Interviewer: The target is a DUF1902 domain-containing protein from Xanthomonadaceae, possibly just one domain of it, and the binder is an 83-residue minibinder.

Target sequence: MAIFRVGNIKWETGGECPVLPNDVMVECADEADIADALSDRHGWLVIDFVVLDKAESSTAANCARSAR

Starting binder: GNKSSSAAERRAKFLKILRMLSWLINKLRNGKIGPEMAEKQANALQTRIDELKEEEGEPEDIEILEEILKTLREVIAEVRAAQ

In silico complex, binder last:
């Protein structure tokens, strides 16, 4: 798992004007999963995005640090 | 023609549309999105396919995308009939 900072997100909205972010942090296993993770979270298709940063993250490792 | 993109850019657009169609069909079949939302997104993807066609995308790629979009519309109809 890693945390990706994703910016310049292009959403496919089909002429509607939903409130959607242009820059978010998303946790997923692989860069290839980012678009689907964003779509699952927000309910809209993602056309494109830019990975601005990647921080290796493990839910187990993060939980262990936090639990201490 | 109206040509403003490279072959690499057209290939990337093809793959993106393919991913988006696949996501829609999957979520629609799993009941994660409603047929009204799926139809709006299908119309938006039709526009993207038409733009790729204007950019002279490969005819075989266009045919693949339009066939999958047709499948998506059929799944939308199936879901509506089951409501």
């Amino acid at each position: 798992m890693a945390i990706f900072r994703v910016g310049n997100i292009k959403w496919e909205t089909g002429g509607e004007c939903p409130v959607l972010p242009n820059d978010v942090m998303v946790e997923c296993a692989d860069e290839a999963d980012i678009a689907d993770a964003l779509s699952d979270r927000h309910g809209w298709l993602v056309i494109d995005f830019v990975v601005l940063d990647k921080a290796e993250s493990s839910t187990a490792a993060n939980c262990a640090r936090s639990a201490r | 023609g109206n040509k403003s993109s490279s072959a690499a850019e057209r290939r990337a657009k093809f793959l993106k549309i393919l991913r988006m169609l696949s996501w829609l069909i999957n979520k629609l079949r799993n009941g994660k999105i409603g047929p009204e939302m799926a139809e709006k997104q299908a119309n938006a993807l039709q526009t993207r396919i038409d733009e790729l066609k204007e950019e002279e995308g490969e005819p075989e790629d266009i045919e693949i995308l339009e066939e999958i979009l047709k499948t998506l519309r059929e799944v939308i109809a199936e879901v509506r009939a089951a409501q």

What is the site like?

Designer: It combines a helical stretch of the target, including A35, D36, S39 and D40, with loops carrying acidic E12, E16 and D48 and hydrophobic W44, L45, V46 and I47. Two binder helices face it. Every structure here, and every rise, fall or tie in binding, is computed rather than measured.

Interviewer: Binder K27, in the first helix, forms a salt bridge with target D40. Would K27R be a predicted gain or loss for binding?

Designer: A loss, with no reliable pose. The charge is unchanged, so arginine's larger tip may fit poorly among its present neighbours.

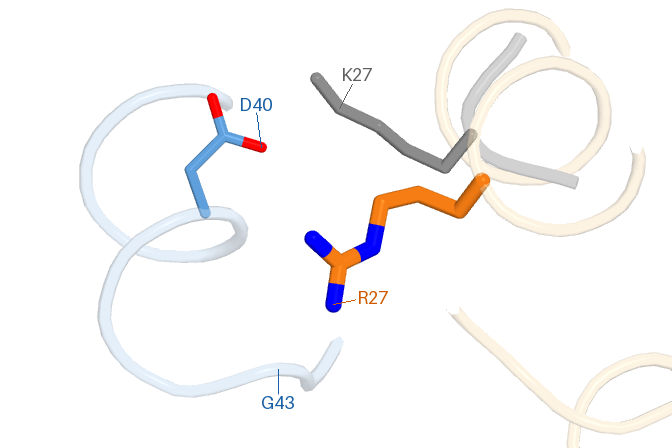
K27R near target D40 and G43, with the old side chain gray, the new one orange and target residues blue. Only one of the repeated predictions is pictured each time, with dashes for its possible hydrogen bonds; the discussion ignores those that don't recur across predictions.

Interviewer: Is K27Y, at that same salt bridge, a predicted upgrade or downgrade?

Designer: A large downgrade, and the binder's placement is uncertain. Tyrosine offers D40 no positive charge, which probably matters.

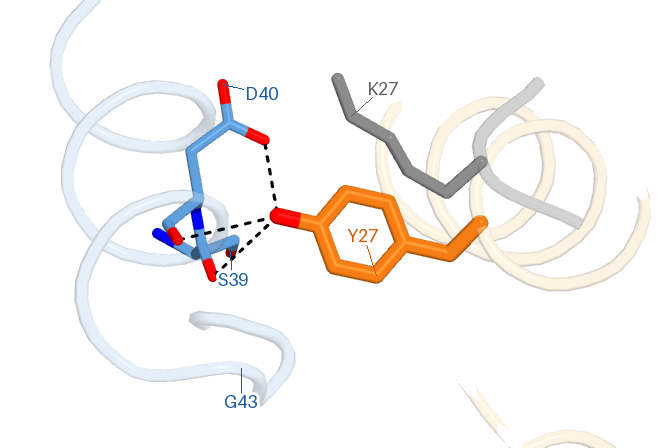
K27Y near target S39, D40 and G43.

Interviewer: Binder W23 rests against target S39 and L45 and hydrogen-bonds to D40. If the baseline, our best design so far, acquires W23M, which way does predicted binding move?

Designer: Downward, without a dependable pose. Methionine cannot donate a hydrogen bond to this acidic stretch, a plausible cause.

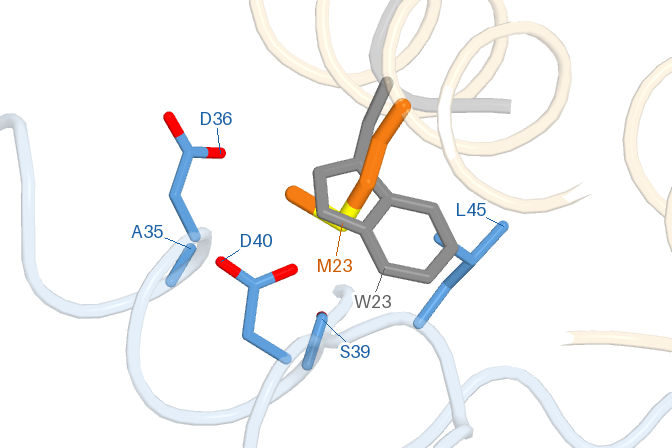
W23M near target A35, D36, S39, D40 and L45.

Interviewer: Binder S4 sits in a loop, with no lasting target contact. Would S4G be a predicted gain or loss?

Designer: Neither one. Glycine makes no steady contact either, so the interface presumably stays much the same. S4 remains.

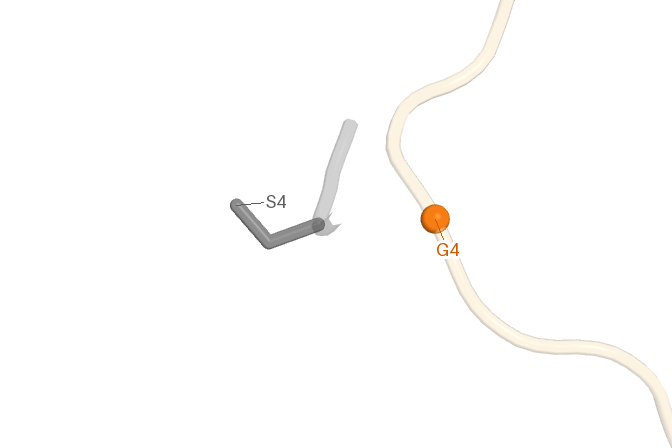
S4G, with the old binder overlaid on the new pose and no target residue close enough to draw.

Interviewer: Binder A44, in the second helix, lies against target E12. Is A44Y a modelled upgrade or downgrade?

Designer: A steep downgrade, with no trustworthy pose. A space that suits a methyl group probably cannot hold an aromatic ring.

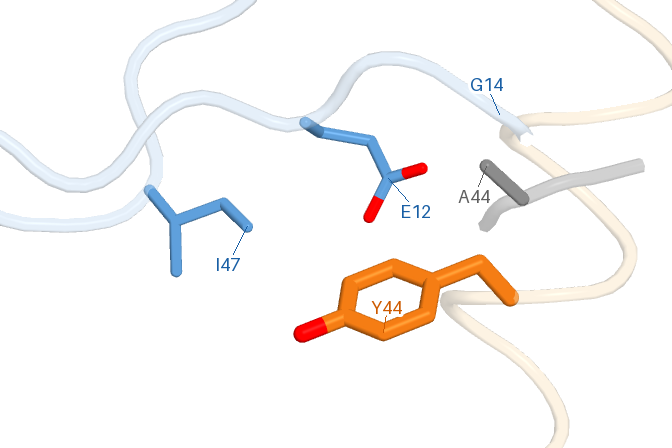
A44Y near target E12, G14 and I47.

Interviewer: Binder L45 just grazes the target's own L45. With L45D, where does predicted binding go?

Designer: Far downward, and the pose is unresolved. Aspartate would put negative charge beside a hydrophobic residue on an already acidic surface, and losing leucine may also unsettle the helix.

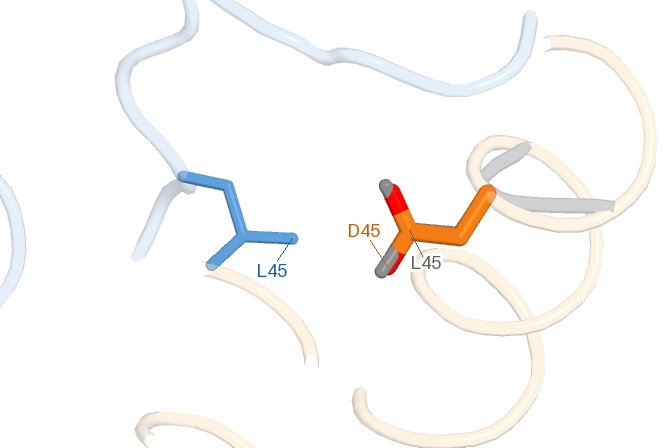
L45D near target L45, overlaid on the earlier design's pose.

Interviewer: Binder K16, in the first helix, pairs with the charge of target D48. Would K16R be a computed gain or loss?

Designer: A heavy loss, with no convincing placement. Arginine is also positive, so the contacts don't explain it; shape may matter.

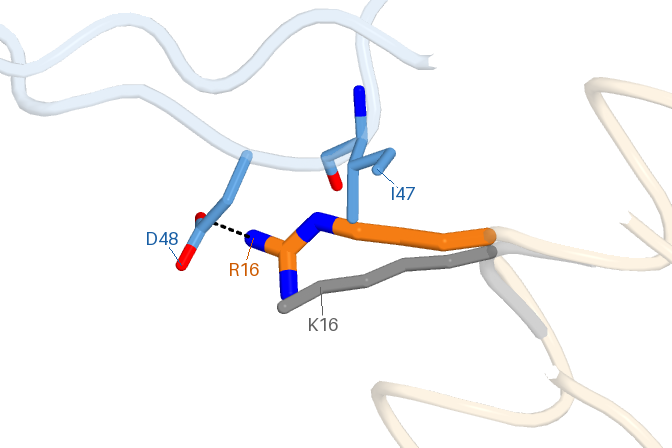
K16R near target I47 and D48.

Interviewer: In the second helix, K40 packs and forms a salt bridge with target E16. Q41 hydrogen-bonds to the backbone of target E12 and touches target W44 and L45. Is K40L with Q41L a predicted upgrade or downgrade?

Designer: A major downgrade, leaving the pose uncertain. Leucines can supply neither polar interaction, though this trial cannot apportion the blame.

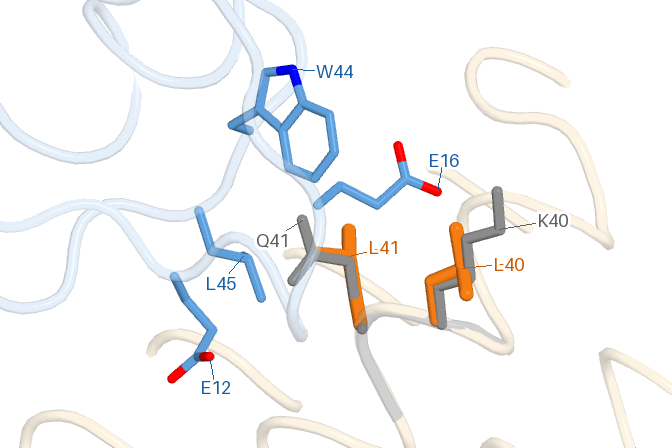
K40L and Q41L near target E12, E16, W44 and L45, overlaid on the earlier pose.

Interviewer: If those same residues undergo K40M and Q41Y, which way does modelled binding move?

Designer: Downward, though less steeply, again without a reliable pose. The lost charge, the bulky ring or both could be responsible.

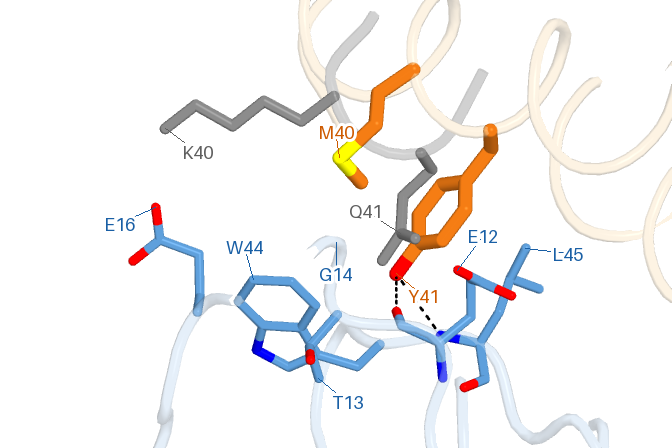
K40M and Q41Y near target E12, E16, W44 and L45.

Interviewer: Binder M20 leans on target L45, and K27 pairs with D40. Would M20F plus K27N be a predicted gain or loss?

Designer: A large loss, with no settled pose. Rigid phenylalanine may crowd the hydrophobic patch, while asparagine gives up the salt bridge. Neither substitution is isolated.

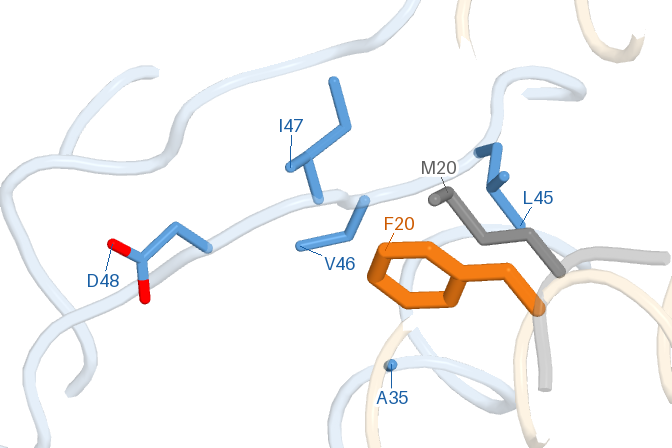
M20F near target A35, L45, V46, I47 and D48.

Interviewer: Back to binder Q41, which meets the target's E12 backbone, W44 and L45. Is Q41N alone a computed upgrade or downgrade?

Designer: A severe downgrade, and the placement is doubtful. Asparagine keeps the amide but is one carbon shorter, suggesting that reach matters.

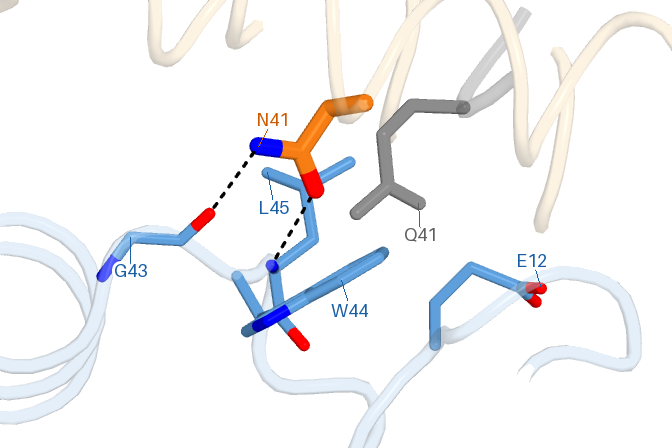
Q41N near target E12, G43, W44 and L45.

Interviewer: Binder W23 still touches target S39 and L45 and bonds to D40. With W23Y, where does predicted binding go?

Designer: Upward. Tyrosine keeps those contacts, adds packing against D36 and also hydrogen-bonds to the D40 backbone. Its hydroxyl probably suits this polar helix, while its ring still covers target L45. W23Y joins the baseline.

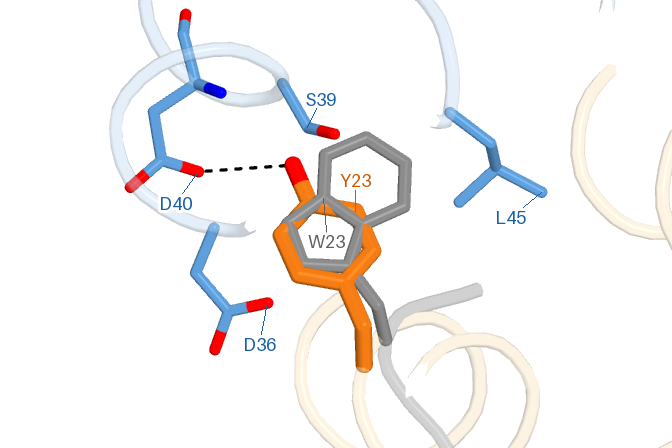
W23Y near target D36, S39, D40 and L45.

Interviewer: Binder R48, in the second helix, forms a salt bridge with target E12. Would R48A be a modelled gain or loss?

Designer: A big loss, with no dependable pose. Alanine has neither the reach nor the charge to pair with E12, the likely reason.

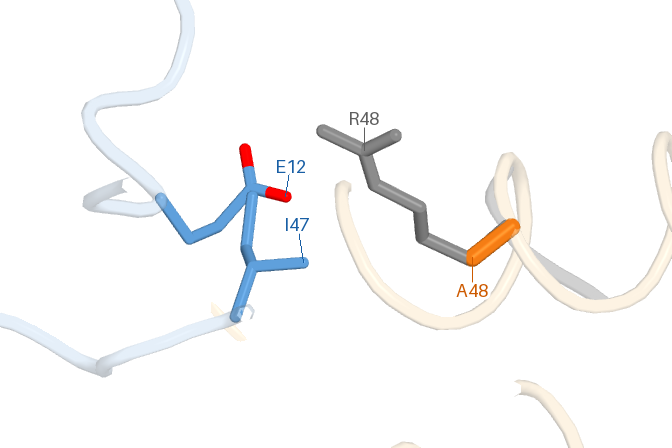
R48A near target E12 and I47, overlaid on the earlier pose.

Interviewer: Binder Y23 contacts target D36, S39, D40 and L45, and K27 pairs with D40. Is Y23T with K27R a predicted upgrade or downgrade?

Designer: An upgrade, and both enter the baseline. T23 hydrogen-bonds to D36 and still touches target L45. R27 keeps the D40 salt bridge, lies against S39 and bonds to its backbone. Binder M20 also gains packing with target E12 and V46, and binder K32 gains a salt bridge to D40.

K27R was unfavorable beside tryptophan, so the smaller threonine, a helical turn away, may make room for arginine. Neither substitution can take the credit alone.

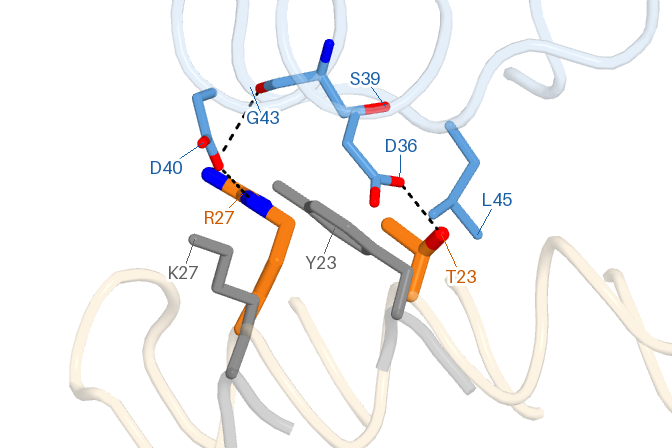
Y23T and K27R near target D36, S39, D40, G43 and L45.

Interviewer: Binder L45 now packs against target L45. If the baseline acquires L45G, which way does predicted binding move?

Designer: Sharply downward, with the pose unresolved. Glycine removes the hydrophobic side chain and tends to loosen helices; either could contribute.

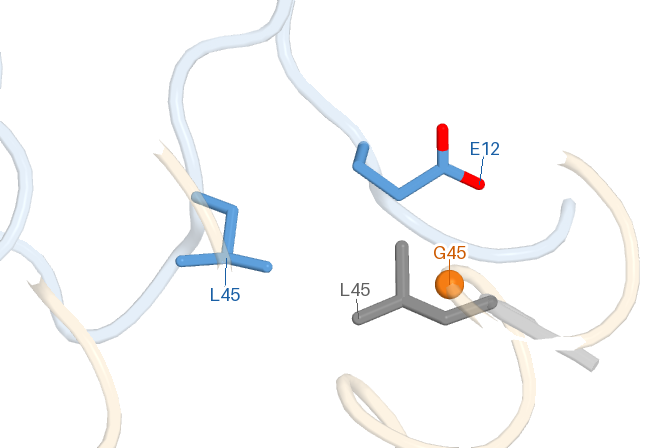
L45G near target E12 and L45.

Interviewer: Binder K40 has its salt bridge with target E16. Would K40R be a computed gain or loss?

Designer: A gain, so it is carried forward. R40 makes the same salt bridge, and the contacts alone don't explain the improvement. Its broader charged group may meet the carboxylate better.

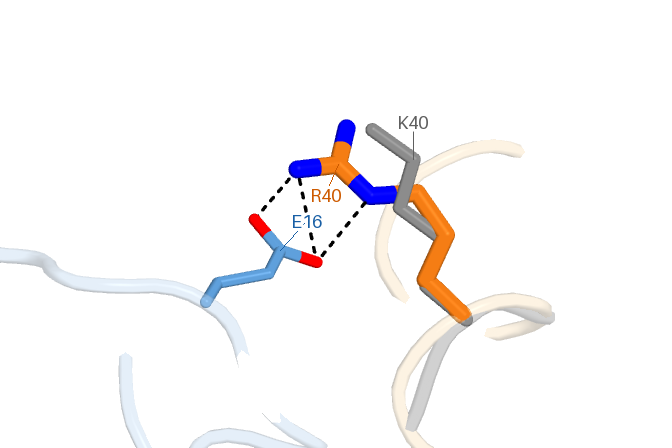
K40R near target E16.

Interviewer: Is R40I, at that same E16 pairing, a predicted upgrade or downgrade?

Designer: A large downgrade. Isoleucine only brushes E16 and the salt bridge disappears. With position 40 changed alone, this supports a need for positive charge there.

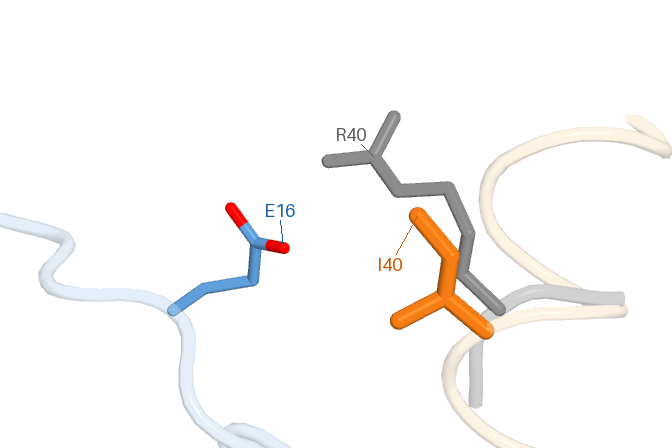
R40I near target E16.

Interviewer: Binder L45 rests on target L45, and R48 pairs with E12. With L45V and R48K together, where does modelled binding go?

Designer: Downward. K48 keeps the salt bridge, but V45 hardly reaches target L45, and binder R19 loses its hydrogen bond to the target's V46 backbone. Looser packing could be the cause, though lysine may contribute too.

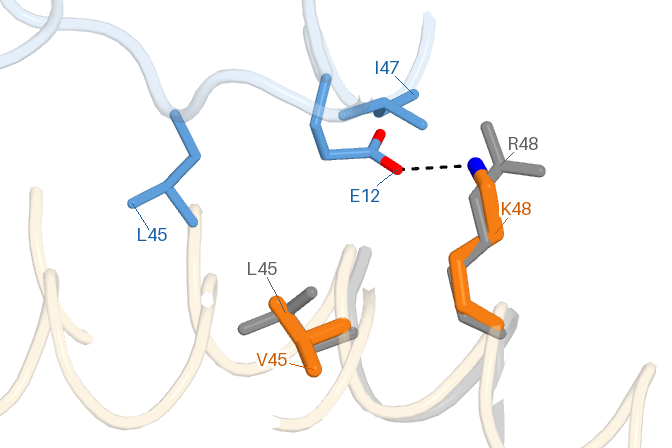
L45V and R48K near target E12, L45 and I47.

Interviewer: Binder R27 lies against target S39 and forms a salt bridge with D40. Would R27T be a predicted gain or loss?

Designer: A large loss, with no reliable pose. Threonine is short and neutral, so it probably leaves D40 poorly matched.

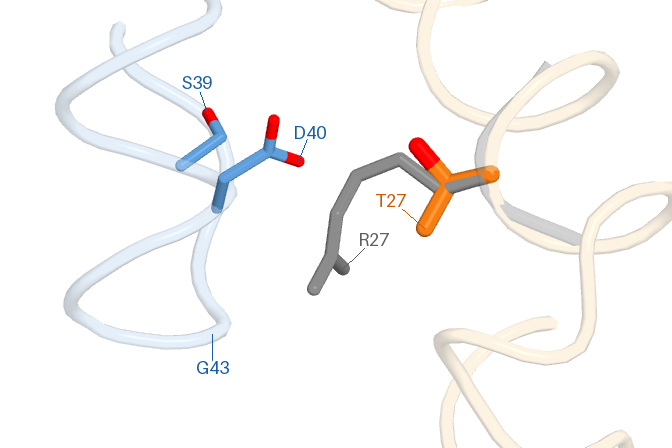
R27T near target S39, D40 and G43, overlaid on the earlier pose.

Interviewer: Which design comes out best overall?

Designer: The one carrying W23T, K27R and K40R relative to the start. It is predicted to bind far better, with a confidently modelled interface.

Final binder: GNKSSSAAERRAKFLKILRMLSTLINRLRNGKIGPEMAERQANALQTRIDELKEEEGEPEDIEILEEILKTLREVIAEVRAAQ

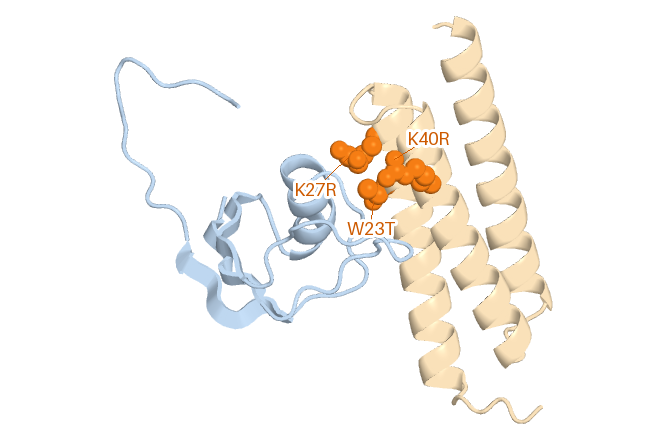
The final complex, with the target pale blue, the binder pale orange and side chains that differ from the start as orange spheres.

Interviewer: So what does this target want from a binder?

Designer: The predictions favor positive charges around a hydrophobic centre. Binder K16 meets target D48, R27 and K32 meet D40, R40 meets E16, and R48 meets E12. Lysine is preferred at 16 and arginine at 40, while arginine at 27 is favored alongside threonine at 23.

In the centre, binder M20, L24 and L45 pack around target L45, and M37 covers target W44. Position 23 does best with a hydroxyl facing the acidic helix. Position 41 favors glutamine's reach, which in the final model extends to the backbone of target G43, while binder R19 bonds to the backbone of target V46 and I47.

The predictions argue against neutral replacements at 27, 40 and 48, a bulky ring at binder position 44, and aspartate or glycine at binder position 45. They also caution against assuming that lysine and arginine are interchangeable, since the better choice appears to depend on both the position and its neighbours.